User: The target is a bacterial cupin type-2 domain-containing protein.

Target sequence: MPFKIVRWDQSIPPTPSELQTQLIKEGLFPYDWSNAPGDTYAPHVHDYDKVVVVVSGSITWVLPETNQTIETQAGDRIELPRGTWHAAEVGAQGVKCLEGHIV

Starting minibinder sequence: SRAETIARLREIAPGGITLVSAYDPEALAEALEKKFPAVSAEPHDDGTATITVDLEAMTDREVRTFYLIISRLANPEADA

Here is the predicted structure of the unmutated complex.
């Protein structure tokens, strides 16, 4: 799975059920999580591939190996391959996400 | 090992497996039944679903895959 950002491009905001249904159709089993405004994740790495879709709020992904900083908001999606070093910073409104691992 | 994975599954859900989703636990339960023939799911009116699984009917690969999925669904955590 390559690293990829997919932006929400519809005029109607996404609904949580719509986002969950889309991930399930892709063969994933998503679970939801949330963080408070300003929460951070120190740089780390996973041994699994994952997809994260923002349901509400925002979270910014920081990729130190490629010097990228990428903000995602409601409807936006990050496809994060295993072995990718990353940090994250939660936006001023907090964040709610759906996450699925590729097994 | 298979035995270790089964032991971990029993620790997660000693009284059975209950799915909780903020959005649609029935859709998750139906997807699990489709992926794993040894799984059956009963949705409830309170937005949860009970999962019954015959671990002895699963292959080693199915047990491992099921564990990876269920451990996240049963104990979701933020992990950016």
């Amino acid at each position: 799975m390559p690293f990829k950002i997919v932006r929400w491009d519809q005029s109607i905001p996404p609904t949580p059920s719509e986002l969950q249904t889309q991930l399930i159709k892709e063969g994933l089993f998503p679970y939801d999580w949330s963080n408070a405004p300003g929460d951070t994740y120190a740089p780390h790495v996973h041994d699994y591939d994952k997809v994260v879709v923002v349901v509400s709020g925002s979270i910014t992904w920081v990729l130190p190996e490629t010097n990228q900083t990428i903000e995602t908001q409601a409807g936006d999606r990050i496809e994060l391959p295993r072995g990718t070093w990353h940090a994250a910073e939660v936006g001023a409104q907090g964040v709610k996400c759906l996450e699925g691992h590729i097994v | 090992s298979r035995a270790e994975t089964i032991a971990r599954l029993r620790e997660i859900a000693p009284g059975g497996i209950t799915l909780v989703s903020a959005y649609d636990p029935e859709a998750l339960a139906e997807a699990l039944e489709k992926k794993f023939p040894a799984v059956s799911a009963e949705p409830h009116d309170d937005g949860t679903a009970t999962i019954t699984v015959d671990l002895e009917a699963m292959t080693d690969r199915e047990v491992r895959t099921f564990y990876l999925i269920i451990s996240r669904l049963a104990n979701p955590e933020a992990d950016a």

Expert: All structures and binding effects here are computed estimates, untested by experiment.

User: The first step is L28→K, in the binder's second helix, where leucine touches target F29. If this were the only difference, would predicted binding remain the same?

Expert: No, it would decrease, so the starting design remains the incumbent, the best so far. Lysine leaves target F29 and hydrogen-bonds to the backbone of neighboring P30, probably a poor trade for nonpolar contact.

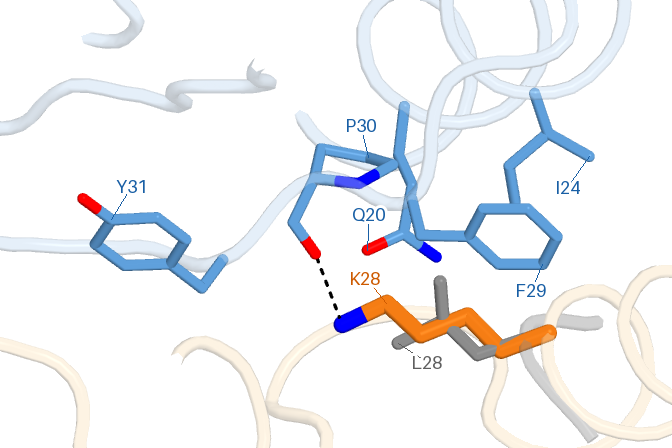
L28→K near target F29 and P30, with the old side chain gray, the new one orange and target residues blue. Dashes in these pictures mark polar contacts in a single prediction; some don't hold up in repeat predictions, and the text doesn't count them.

User: Next come Y23→D, P76→S and A80→I, all in binder loops. Y23 touches target P16, D32, V55 and L98, and P76 touches target Y31. The terminal A80 meets target Y41 and W61, its backbone hydrogen-bonding to H44, H46, K50 and H86. Is this expected to enhance or reduce affinity?

Expert: It is expected to reduce it. Aspartate gains a salt bridge to target K96 but loses V55 and L98, serine only grazes the target, and isoleucine loses the bonds to K50 and H86. Any of these losses could contribute.

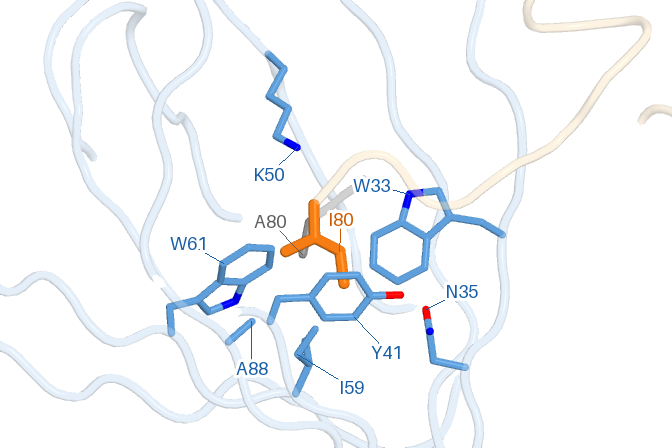
A80→I among target W33, Y41, K50 and W61.

User: Do Y23→P, D24→N and K35→Y make a better binder? Besides Y23's contacts, binder D24's backbone bonds to target Q20, and K35, in the second helix, touches target F29.

Expert: No, it is predicted to be about the same, and the incumbent stays. Proline keeps target P16 and L98, asparagine keeps the Q20 bond, and tyrosine keeps F29. Preserving these contacts may be enough.

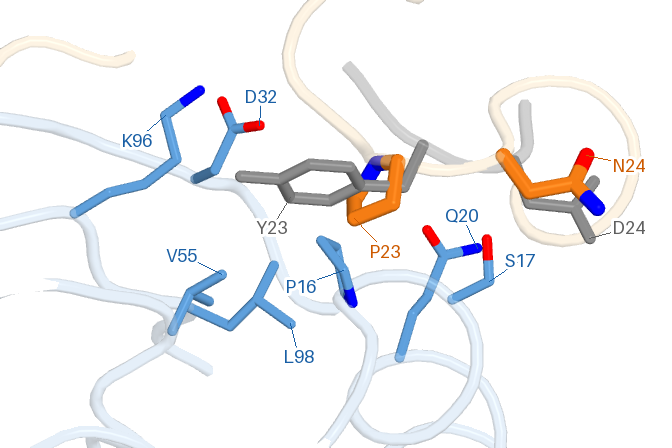
Y23→P and D24→N near target P16, Q20 and L98.

User: Take D24→S, I69→M and D79→H. Binder D24 bonds to target Q20, I69 in the third helix touches target F29 and V103, and D79 in the tail hydrogen-bonds to target Y48. Would predicted binding remain the same?

Expert: No, it would decrease sharply. Serine keeps its bond, but methionine loses target V103, histidine loses the Y48 bond, and binder A80 loses its bond to target H46. A loosened tail is one plausible cause.

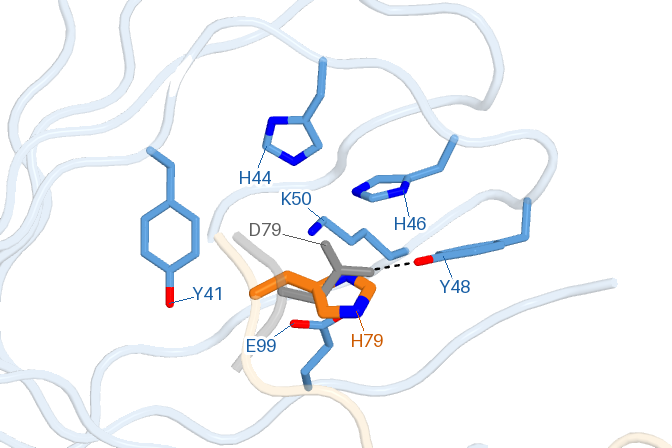
D79→H near target H46, Y48 and K50.

User: Is T65→V, where the binder's third helix touches target V103, expected to enhance or reduce affinity?

Expert: Neither is expected, so it is not kept. The similarly sized valine only brushes target V103, suggesting this contact matters little.

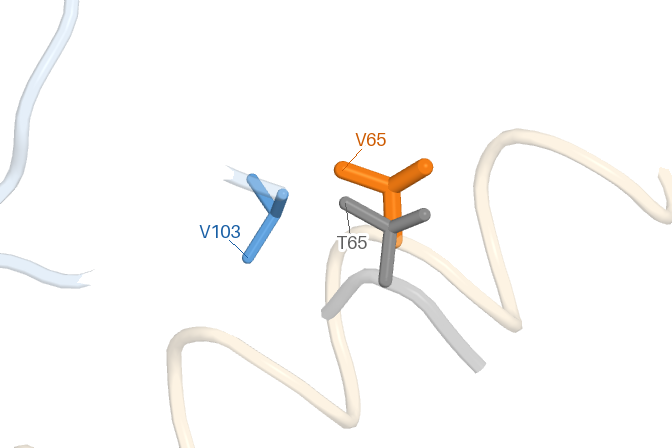
T65→V beside target V103.

User: Binder L73, in the same helix, lies against target F29 and Y31. Does L73→E make a better binder?

Expert: No, the prediction is a much worse one. Glutamate makes no lasting contact, and binder P76 also loses target Y31. A charge probably fits poorly against these aromatic rings.

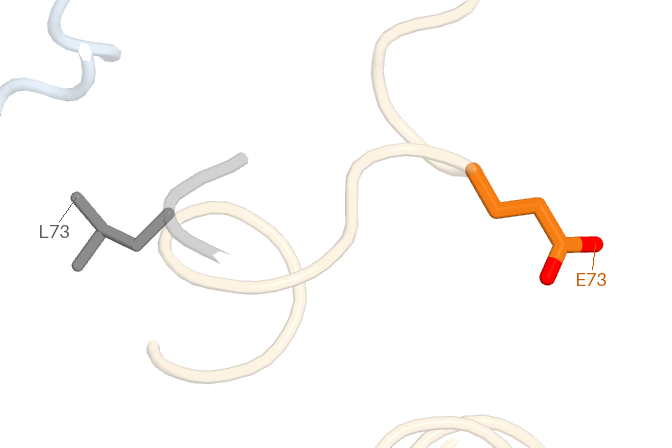
L73→E, with the old binder overlaid on the new pose and no target residue near enough to draw.

User: Consider I69→L, D79→E and A80→L. Binder I69 touches target F29 and V103, D79 bonds to target Y48, and A80 sits by the target histidines. Would predicted binding remain the same?

Expert: No, it would decrease. The first two mutations preserve their contacts. Binder L80 adds target W33 and I59 but loses the backbone bonds to K50 and H86. Its bulk may displace the terminus, though this step cannot isolate that.

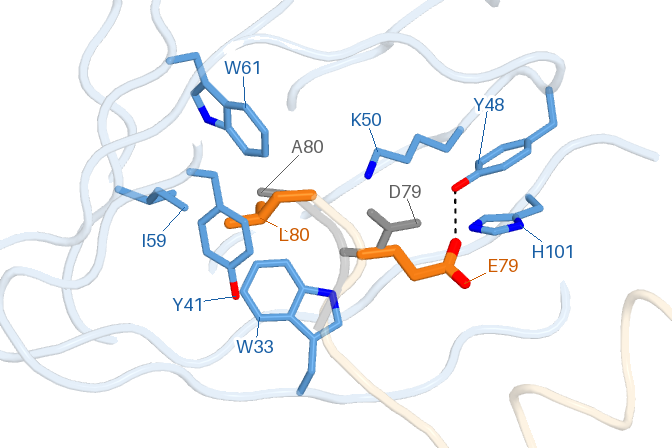
A80→L and D79→E near target W33, Y48, K50 and W61.

User: Binder K35 rests against target F29. Is K35→F expected to enhance or reduce affinity?

Expert: Neither is expected, and the incumbent stays. Phenylalanine touches the same ring. Lysine's hydrocarbon stem may already supply what this contact needs.

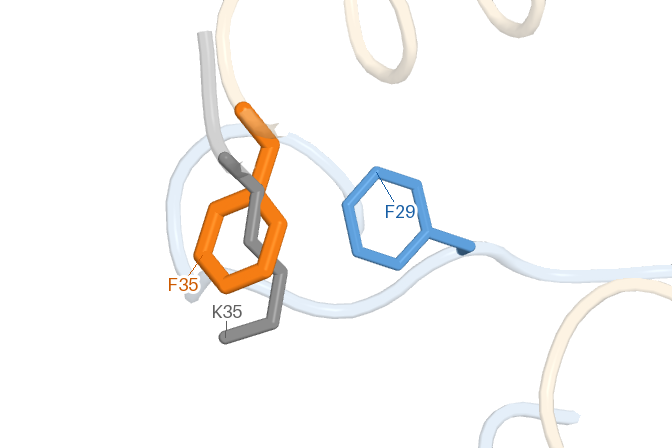
K35→F beside target F29.

User: Binder A31, in the second helix, also touches target F29. Does A31→M make a better binder?

Expert: No, it is predicted to be far worse. Methionine keeps target F29 and adds I24, while binder L68 loses target V103. The longer side chain may disturb how the helices sit, despite its extra contact.

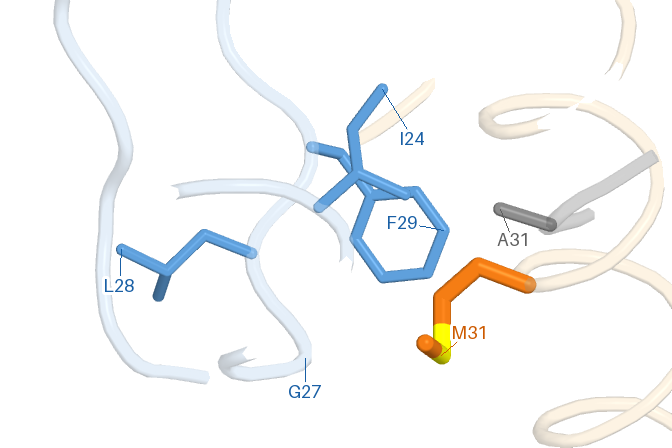
A31→M near target I24 and F29.

User: Now Y23→E, S40→D and A80→H. Binder Y23 covers the target's P16 and L98 patch, S40 in the second strand has no lasting contact, and A80 bonds to the target histidines and K50. Would predicted binding remain the same?

Expert: Yes, roughly, so none is kept. Glutamate pairs with target K96 but sits near the like-charged D32, and binder D40 makes no contact. Histidine preserves the terminal backbone bonds and adds hydrogen bonds to target W33 and E99. Gains and losses may cancel.

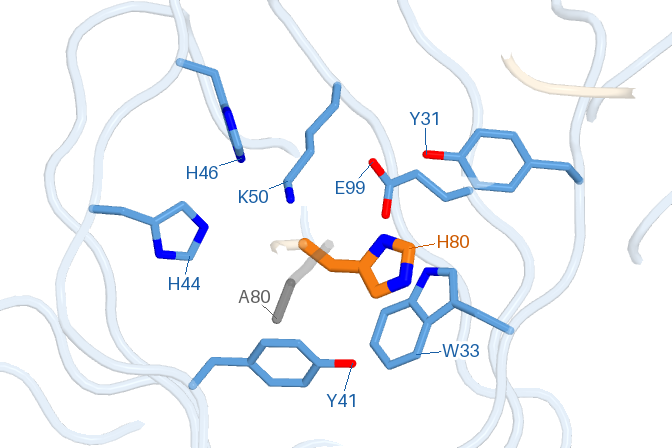
A80→H among target W33, H44, H46, K50 and E99.

User: Are A31→E, L32→K and L73→A expected to enhance or reduce affinity? All three original residues touch target F29, and L73 also touches Y31.

Expert: They are expected to reduce it. The pose shifts: glutamate meets target I24 and K25, lysine loses contact, and alanine scarcely reaches Y31. Stripping the nonpolar cover from target F29 is the likely cost.

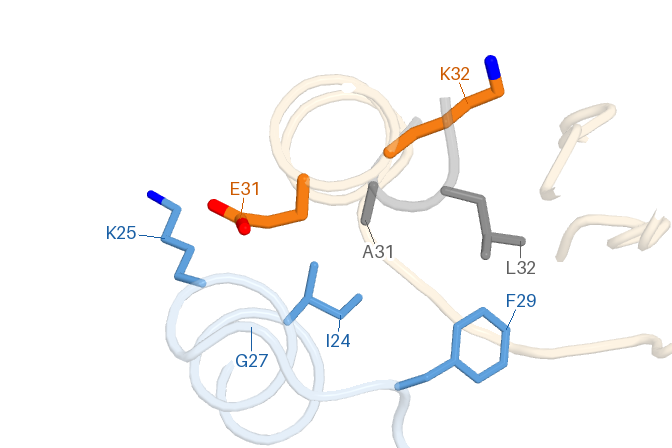
A31→E and L32→K near target I24, K25 and F29.

User: Do Y23→L, L28→M and A41→V make a better binder? Binder Y23 touches target P16, D32, V55 and L98, L28 touches target F29, and A41 in the second strand has no lasting contact.

Expert: No, a worse one is predicted. Leucine trades target D32 and V55 for Q20, methionine keeps F29 and adds P30, and valine makes no contact. Proline at 23 made the same trade without an overall penalty, so the cause is unclear.

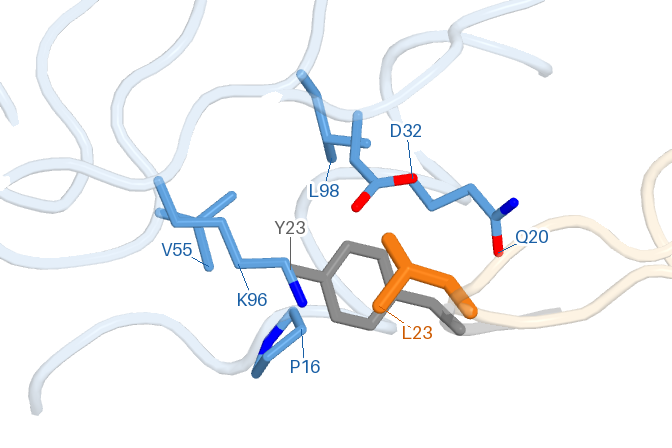
Y23→L near target P16, Q20, D32 and L98.

User: Next are D24→A, R72→P and E77→R. Binder D24 bonds to target Q20, R72 in the third helix touches target Y31 and H101, and E77 in the tail grazes target Y31 and W33. Would predicted binding remain the same?

Expert: No, it would increase, and all three enter the new incumbent. Alanine keeps the backbone bond and nestles against target Q20. Proline keeps Y31 but loses H101, and arginine stays peripheral. A closer fit at Q20 may help, but no mutation can be credited alone.

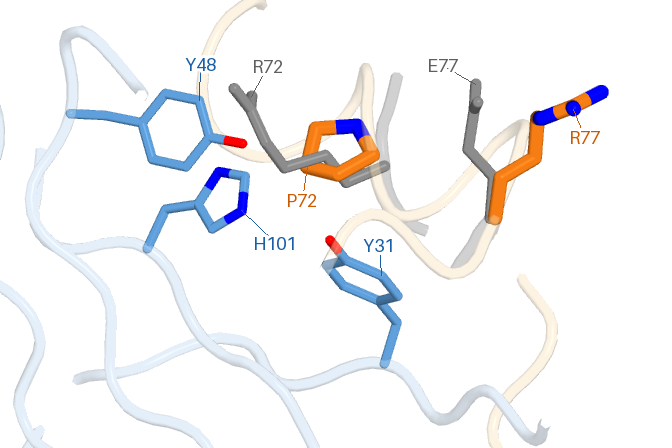
R72→P and E77→R near target Y31, Y48 and H101.

User: In this incumbent, binder L28 touches target I24 and F29. Is L28→M expected to enhance or reduce affinity?

Expert: Neither is expected, so leucine stays. Methionine keeps both contacts. Together with the lysine result, this suggests the position prefers a nonpolar side chain.

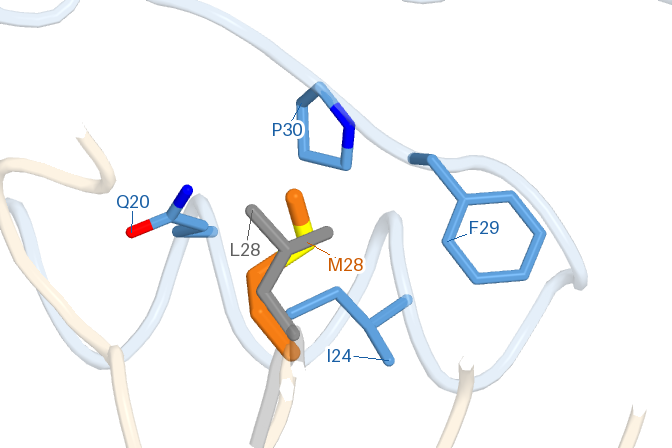
L28→M beside target I24 and F29.

User: Binder I17, in the first strand, has no lasting target contact. Does I17→V make a better binder?

Expert: Yes, it is predicted to be far better, and it becomes the incumbent. Valine makes no contact either, and binder S21 loses its hydrogen bond to target Q20. The contacts do not explain the gain, which might arise within the binder's own fold.

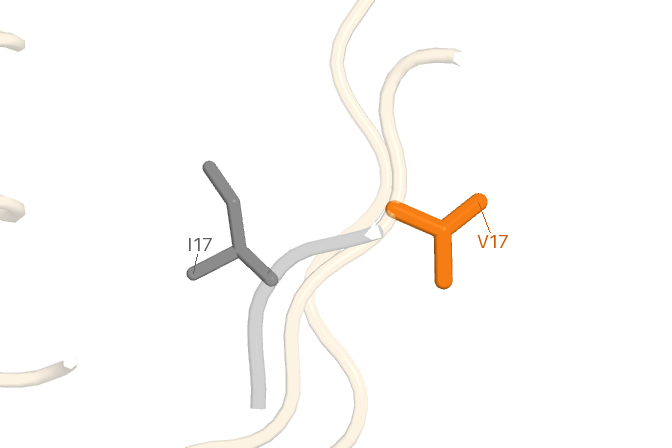
I17→V, with the old binder overlaid on the new pose and no target residue near enough to draw.

User: Take A24→H, A31→F and L73→V, where the binder now touches target Q20, F29 and Y31, respectively. Would predicted binding remain the same?

Expert: No, it would decrease greatly. No reliable binding arrangement emerges, so new contacts cannot be assigned. Bulk at binder position 31 is a suspect, given the methionine result, but all three could contribute.

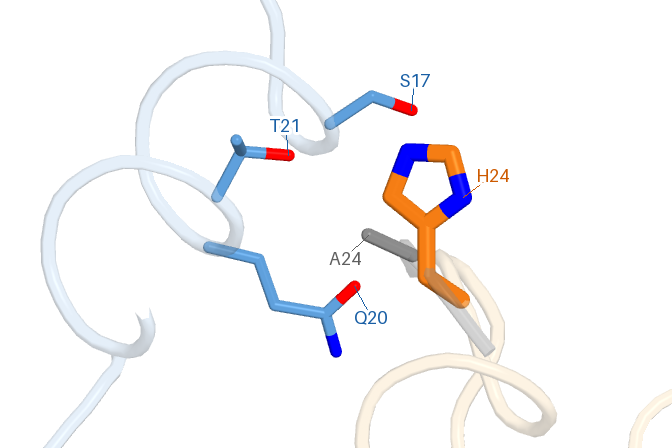
A24→H near target S17, Q20 and T21.

User: Are L73→K, R77→M and A78→L expected to enhance or reduce affinity? Binder L73 touches target Y31, R77 grazes target Y31 and W33, and A78 touches target W33 while its backbone bonds to Y41.

Expert: They are expected to reduce it greatly. Lysine hardly reaches target Y31, methionine takes over the Y41 backbone bond, and leucine loses W33. Binder A80 also loses target H46 and W61, suggesting a displaced tail.

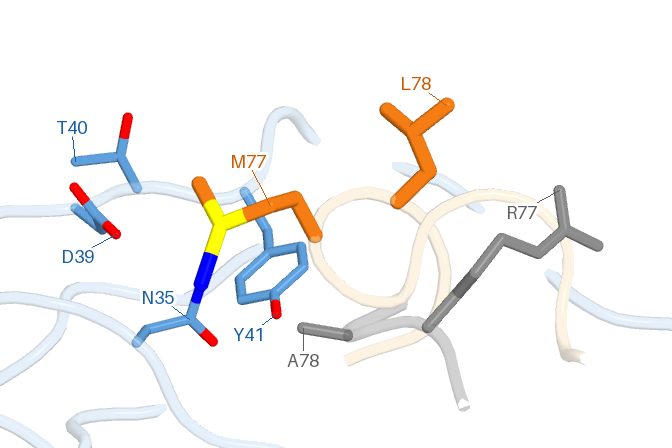
A78→L and R77→M near target N35, T40 and Y41, with the old binder overlaid on the new pose.

User: Binder A31 still touches target F29. Does A31→M make this incumbent a better binder?

Expert: No, a much worse one is predicted. Methionine again reaches target I24. Lost contacts do not explain it, but the repeated result suggests the position needs a small residue.

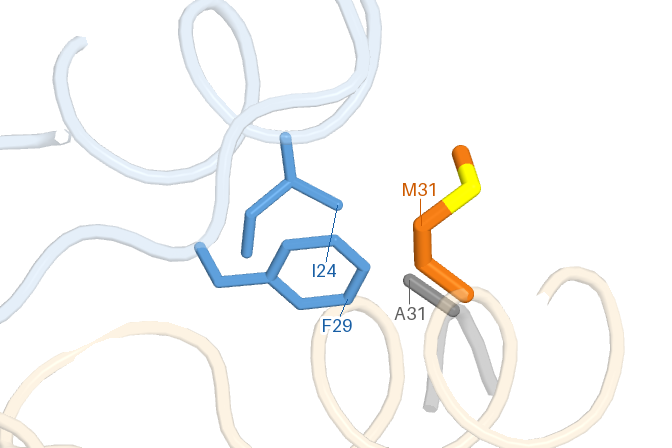
A31→M beside target I24 and F29.

User: Consider A24→E, K35→P and D79→L. Binder A24 meets target Q20, K35 touches target F29, and D79's backbone now bonds to target H46 and K50. Would predicted binding remain the same?

Expert: No, it would decrease sharply. Glutamate adds a hydrogen bond to target S17, but proline nearly loses F29 and leucine loses both backbone bonds. A distorted helix, a loosened tail or both could be responsible.

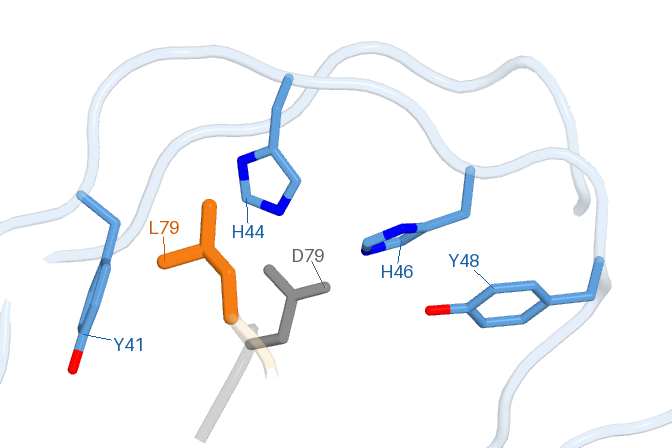
D79→L near target Y41, H44, H46 and Y48.

User: Which design is best overall?

Expert: The incumbent carrying I17→V, D24→A, R72→P and E77→R, which is predicted to bind far better than the start, with a confidently modeled interface.

Final sequence: SRAETIARLREIAPGGVTLVSAYAPEALAEALEKKFPAVSAEPHDDGTATITVDLEAMTDREVRTFYLIISPLANPRADA

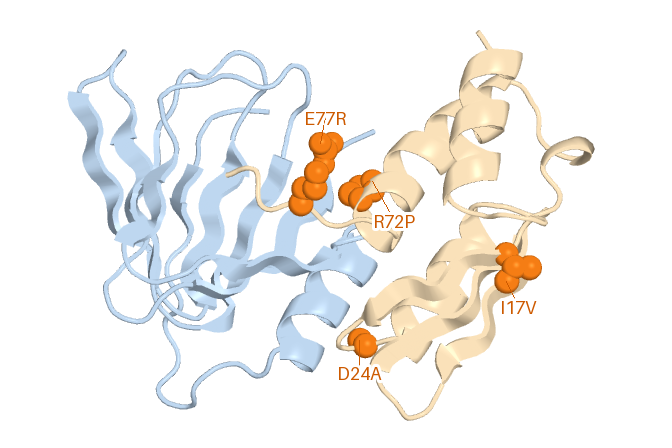
The final complex, with the target pale blue, the binder pale orange and side chains that differ from the start as orange spheres.

User: What does this target want from a binder?

Expert: The predictions favor nonpolar cover over target I24, F29, Y31 and V103, supplied by binder L28, A31, L32, L68, I69, P72 and L73. They favor a small residue at 31, leucine or methionine at 28, and leucine at 73, while 35 accepts lysine or an aromatic ring.

Binder Y23 and A24 hold the region around target P16 and Q20, and valine is favored at 17, away from the interface. The binder's A78, D79 and A80 tail lies by target W33, Y41 and W61 and offers backbone hydrogen bonds to H44, H46, K50 and H86. Alanine or histidine at 80 keeps those bonds.

The predictions argue against charge at 28 or 73, bulk at 31, and combinations that break the tail's backbone bonds, even when they add contacts elsewhere.